Q: The target is a bacterial sensory transduction regulator from Corynebacterium: MGLATITAQRLRDVAYALGGNISHDEAVTRIWFDTVVIECQYFEEQQVLDIHGIWRPLIRGPIQNEVIAAVHDYNRNYLEPDLIFEFEETHALIVGGRCALACASGLSDVQLADFMSQSIDFIRSAIAALEEEFPELIVMEER

The starting binder is a nanobody, numbered sequentially along its chain: QVQLQESGGGLVQAGGSLRLSCAASGNSFGLDVMGWYRQAPGKEREFVAAIYVDGDTFYADSVKGRFTISRDNAKNTVYLQMNSLKPEDTAVYYCASYYGRYWGQGTQVTVSS

Backbone model:
């Protein structure tokens, strides 16, 4: 029943077990869905496991204000995930969701898989709510 | 995953032109936004230009009117046409995608006076 340090390889192993379209670099494991990509990373200095989803739509123009208001409304009504936004150098609005866990003592394999799975579910549910509110933003190339 | 490979760099006289290319492959989500950054010796990497999958473009003030970014979505290739080059444009130019989360190896552009 041992807790083990979080490593990039452990994140990859869990992601592959969860399935889907997986890619990774040395530090970040990515799980690609049609309109959200989940990024999993362990920050060693901060001892924090970070699960961050980024919403795909290209959010430009006046609708940005409505989306920001929706982000704030969601965060007032739900504890997870923390919906976040930022502006790119191009002034496009980037919206995402974040779940983080301070885990200095490490996690068991079951704890890690549960946290990653639950975080992904929270983020995807929040993004689905945004997509229901802003269906006009869903513009994707055919796969 | 996204893979990027730049080409087209080189040495050129001030006032000349170069065309950079970036061949990209991978998840189409990761290619919705592509662009170019550059880094001169001893300086921080800076934004140059970006192009969205719908063709909308953005440029840093320092290159507006001189550089043109374009993309061929069928080939997943992005181009940077650089005209009226100045010595201060000398840098390693990096193709980037997915809001800067994927980077190529870079291609050197050197503008001599």

A: Every structure and outcome here is a computer prediction, with no lab measurement behind it.

Q: Is this binder improved by F29D, in CDR1?

A: It appears not; predicted binding worsens sharply. Binder F29 nestles among target W32, T35, V36, V37 and R56, and with aspartate the binder cannot be placed reliably. A small, charged side chain probably suits this largely hydrophobic pocket poorly. The starting sequence remains the template, the best design so far.

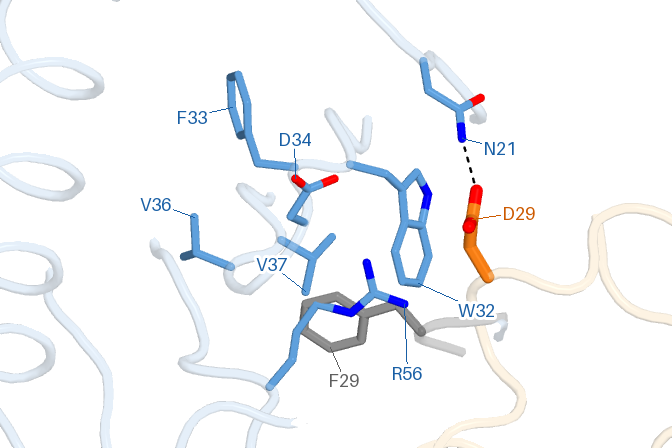
F29D beside target W32, V36, V37 and R56, with the old side chain gray, the new one orange and target residues blue. The close-ups each come from a single predicted structure, whose polar contacts are dashed; the text goes by what most predictions agree on, which may be fewer bonds.

Q: Does R101F, in CDR3, make the binder stickier?

A: No, it is predicted to be less sticky. Binder R101 sits near the like-charged target R30, but also touches target I54 and forms a salt bridge with E39. Phenylalanine leaves the binding mode uncertain. Losing the bridge may outweigh any relief from repulsion.

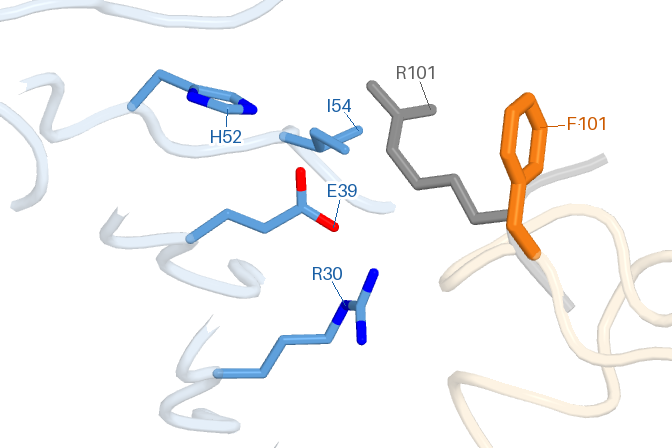
R101F with target R30, E39, H52 and I54.

Q: What is your best estimate for Y102F, next door?

A: It strengthens binding, by this estimate. The tyrosine hydrogen-bonds to target R30, whereas phenylalanine lies against both R30 and W32. Ring packing seems worth more here than the hydroxyl. This design becomes the template.

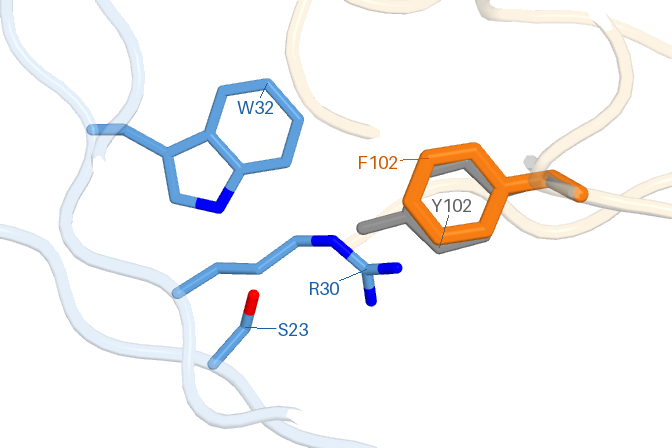
Y102F with target S23, R30 and W32.

Q: Is binding preserved with Y99L and F102Y, both in CDR3?

A: No, predicted binding is reduced. Binder Y99 touches target E88 and I94, while leucine reaches only E88. The restored tyrosine at 102 keeps target W32 but loses R30. That reversal undoes the earlier gain, so leucine's own effect is unclear.

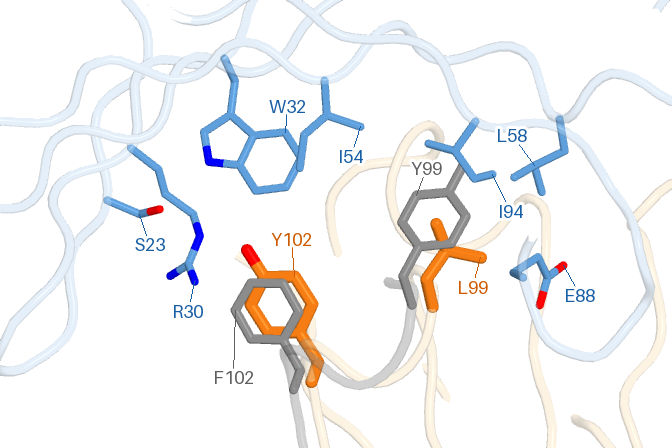
Y99L and F102Y with target R30, W32, E88 and I94.

Q: How would binding shift with D32N, in CDR1?

A: It is expected to weaken greatly. Binder D32 forms a salt bridge with target R56. Asparagine is similar in size but neutral, and yields no dependable complex, which suggests that the charge matters.

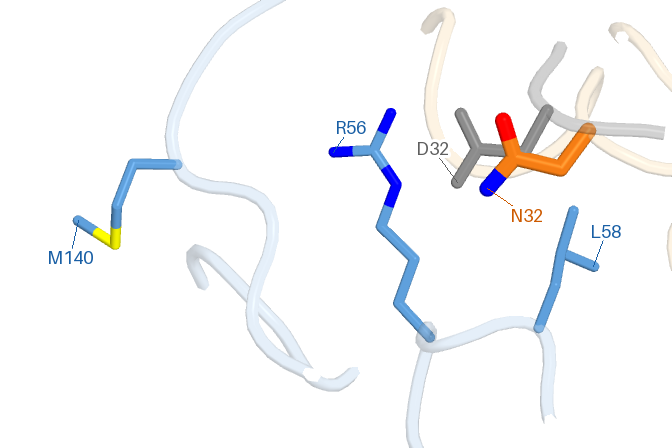
D32N with target R56, L58 and M140.

Q: Briefly: F58L with F102V, and binding?

A: The pair severely impairs modelled binding. Binder F58, in CDR2, rests on target T90, and binder F102 on target R30 and W32. The smaller side chains may cover these surfaces poorly, but their placement is uncertain and neither swap can be singled out.

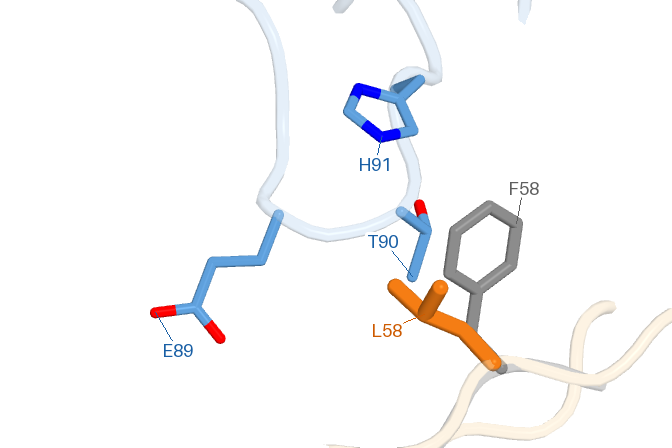
F58L laid onto the earlier design's pose, with target E89, T90 and H91.

Q: Is the template improved by D32N together with Y99F?

A: It appears not; predicted binding is far worse, with no trustworthy arrangement of the chains. D32N again removes the charge facing target R56 and causes a large loss even alone. This design therefore says little about binder position 99, beside target E88 and I94.

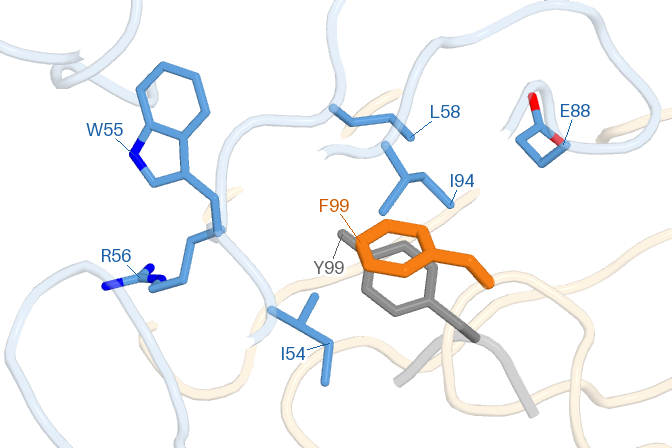
Y99F with target I54, R56, L58, E88 and I94.

Q: Do Y52Q and D54N, in CDR2, make the binder stickier?

A: No, far less sticky, as modelled. Binder Y52 contacts target L58 and R60 and hydrogen-bonds to T90, while binder D54 pairs with target R60. No convincing complex emerges. Removing a ring and a charge together plausibly loosens this loop's hold around that arginine.

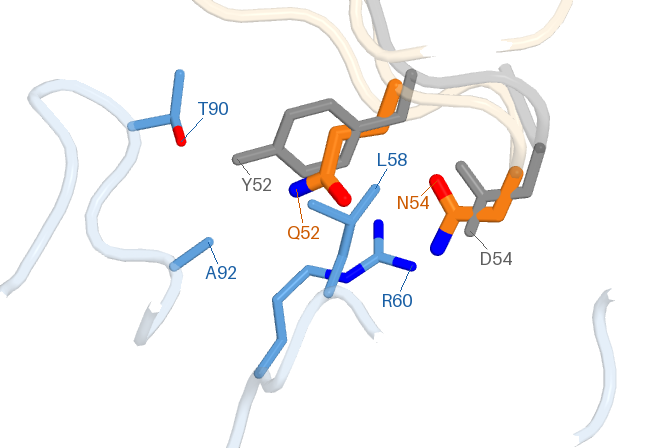
Y52Q and D54N laid onto the earlier design's pose, with target L58, R60, T90 and A92.

Q: Would you estimate that S28A with G30L, in CDR1, strengthens, weakens or preserves binding?

A: Preserves it, by this estimate. Alanine gives up serine's hydrogen bonds to target R56, while leucine settles against target W32, which glycine only grazes. The loss and gain may cancel, although other contacts shift too. Neither swap is carried forward.

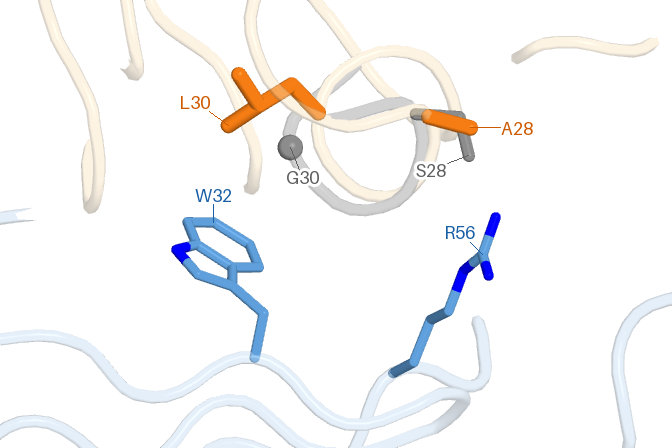
S28A and G30L with target W32 and R56.

Q: Is binding preserved in the Y52K design?

A: No, computed binding is greatly reduced. The swap removes the ring lying against target L58, R60 and T90, and the binder's position becomes doubtful. Lysine also brings a positive charge toward target R60, so repulsion is a likely contributor.

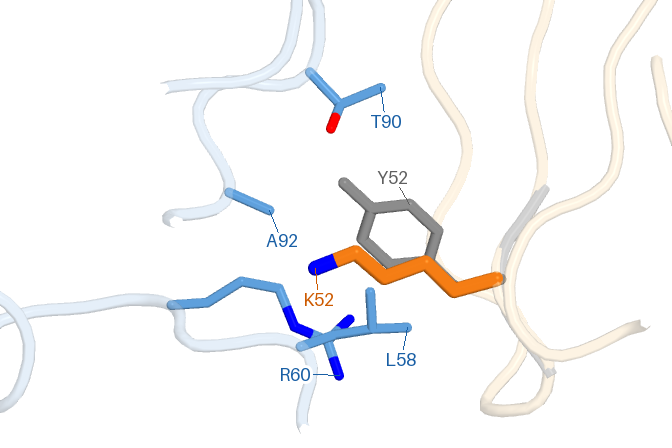
Y52K laid onto the earlier design's pose, with target L58, R60, T90 and A92.

Q: How would binding shift if the binder took on F29Y?

A: It is predicted to weaken. Tyrosine keeps phenylalanine's pocket contacts and adds hydrogen bonds to the backbone of target I54 and R56, while binder S28 loses one to R56. These contacts do not readily explain the drop; burying a hydroxyl may cost more than its bonds repay.

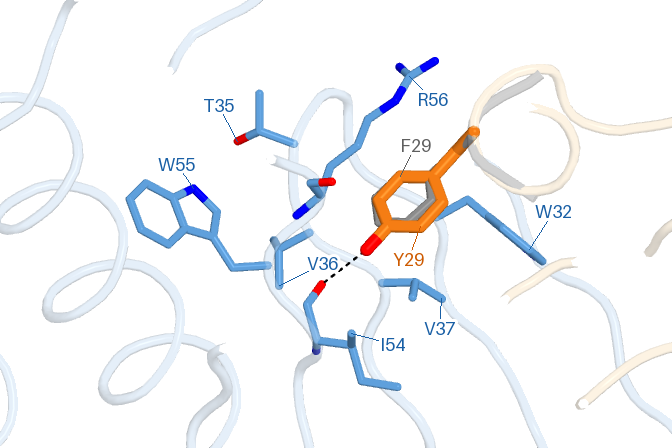
F29Y with target W32, V36, V37, I54 and R56.

Q: Briefly: Y98L with Y99K, and binding?

A: They badly impair predicted binding. In the template, binder Y98 meets target V37 and I54, and binder Y99 meets target E88 and I94. The new design has no well-defined fit. Losing both CDR3 rings probably leaves this mostly hydrophobic strand surface poorly covered.

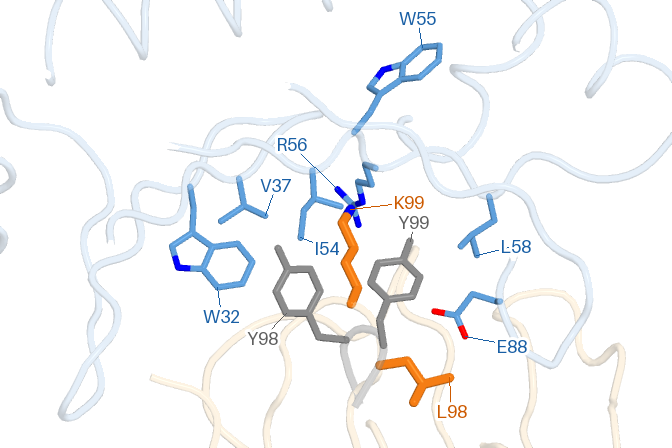
Y98L and Y99K laid onto the earlier design's pose, with target V37, I54, L58 and E88.

Q: Is the template improved by Y99F alone?

A: It appears so; predicted binding improves. Phenylalanine keeps target E88 and I94 and adds T90, while the binder's framework Y37 gains a hydrogen bond to target E89. Dropping the hydroxyl may let the ring seat better, a benefit apparently masked earlier by D32N. This design becomes the template.

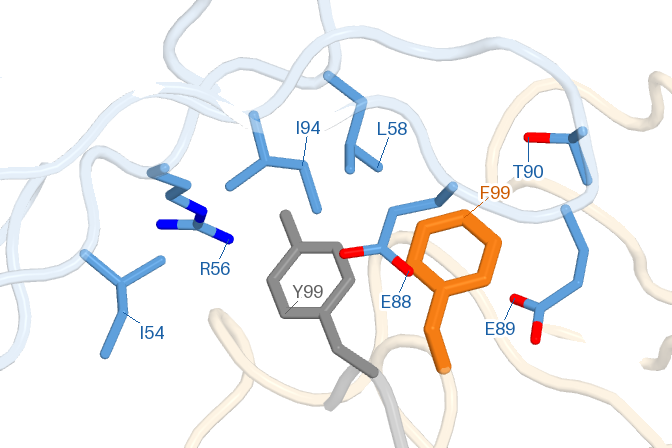
Y99F with target L58, E88, E89, T90 and I94.

Q: Do Y52E and Y98W make the binder stickier?

A: Yes, stickier, as modelled. Glutamate keeps target L58, loses T90 and forms a salt bridge with R60, while binder D54 and D56 lose theirs. Tryptophan gives up a hydrogen bond to the backbone of target R56, but spreads over I54 and R56 as well as L58 and I94. Charge pairing, broader packing or both could be responsible. Both swaps join the template.

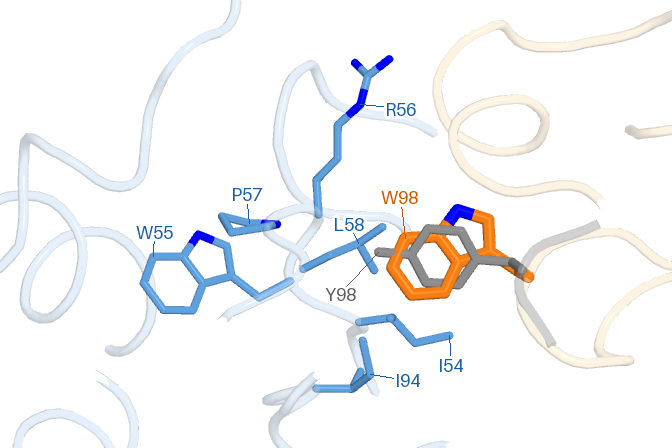
Y98W with target I54, R56, L58 and I94.

Q: What is your best estimate for D32S?

A: It weakens binding greatly, by this estimate. Serine cannot replace the salt bridge to target R56, and no reliable complex results. With asparagine faring similarly, a neutral polar group seems insufficient here.

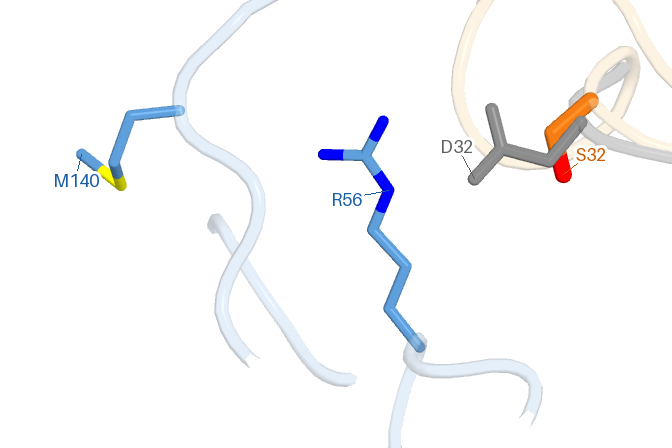
D32S with target R56 and M140.

Q: Is binding preserved in the F29R design?

A: No, predicted binding falls steeply. Arginine replaces the ring in the pocket lined by target W32, V36, V37 and R56, and the binder finds no clear seat. Both charges and an added hydroxyl fare worse here, pointing to a preference for a nonpolar side chain.

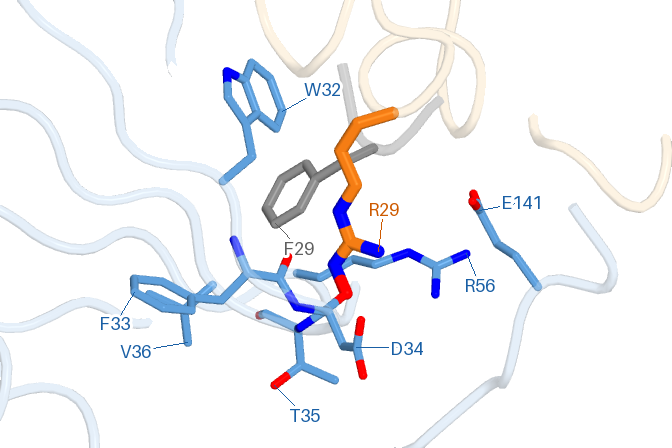
F29R with target W32, T35, V36 and R56.

Q: How would binding shift with N27Y and F29M?

A: It is expected to weaken a great deal. Binder N27 leans on target W32, beside the pocket holding binder F29, and the new contacts cannot be read with confidence. Flexible methionine may be a poor substitute for a flat ring, or tyrosine may crowd the site.

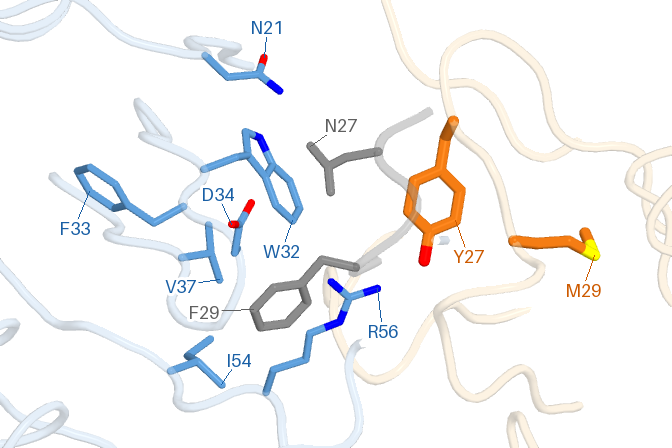
N27Y and F29M laid onto the earlier design's pose, with target N21, W32, V37 and R56.

Q: Briefly: R101W with F102Y, and binding?

A: They strongly impair computed binding. Tryptophan keeps target I54 and gains W32 and V37, but forfeits the salt bridge to E39. Tyrosine loses target R30, and binder Q1 loses its hydrogen bonds to target S23 and R30. The added hydrophobic contact seemingly cannot compensate, though each swap's share is unknown.

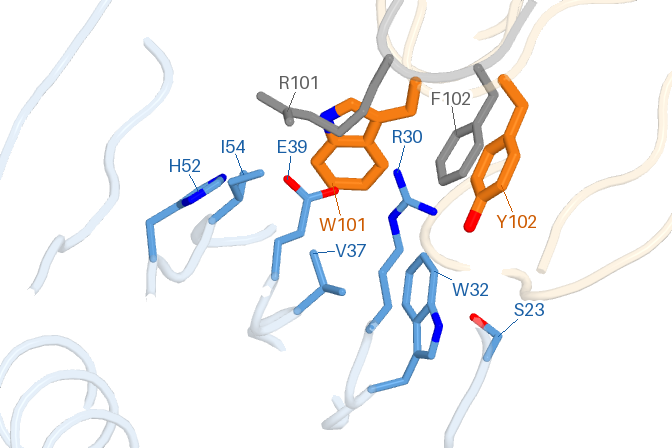
R101W and F102Y with target S23, R30, W32, V37, E39 and I54.

Q: Which design is best overall?

A: The template carrying Y52E, Y98W, Y99F and Y102F. It is predicted to bind far better than the start, and its interface is modelled with confidence.

Its sequence is: QVQLQESGGGLVQAGGSLRLSCAASGNSFGLDVMGWYRQAPGKEREFVAAIEVDGDTFYADSVKGRFTISRDNAKNTVYLQMNSLKPEDTAVYYCASWFGRFWGQGTQVTVSS

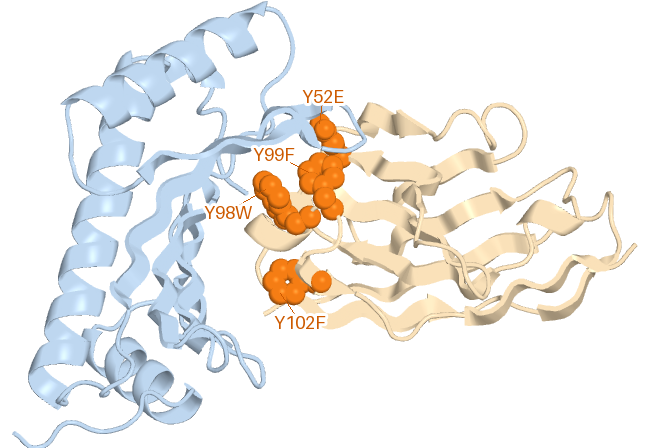
The whole final complex, with the target pale blue, the binder pale orange and side chains that differ from the start as orange spheres.

Q: What does this target want from a binder?

A: The predictions favor aromatic rings on its hydrophobic surfaces. Phenylalanine is preferred to tyrosine at three binder positions: 29, in the pocket around target W32, V36 and V37; 99, against target L58, E88, T90 and I94; and 102, against target R30 and W32.

They also favor complementary charges, with binder D32 facing target R56 and binder R101 facing target E39. Binder E52, opposite target R60, and binder W98, across target I54, R56, L58 and I94, are supported as a pair.

They disfavor charged or polar groups at binder position 29, neutral replacements at 32, lysine at 52 and an aromatic ring in place of R101. Designs that trade interface rings for smaller aliphatic side chains also fare poorly, though that evidence comes from paired swaps. An extra hydrogen bond is not enough, by itself, to expect tighter binding.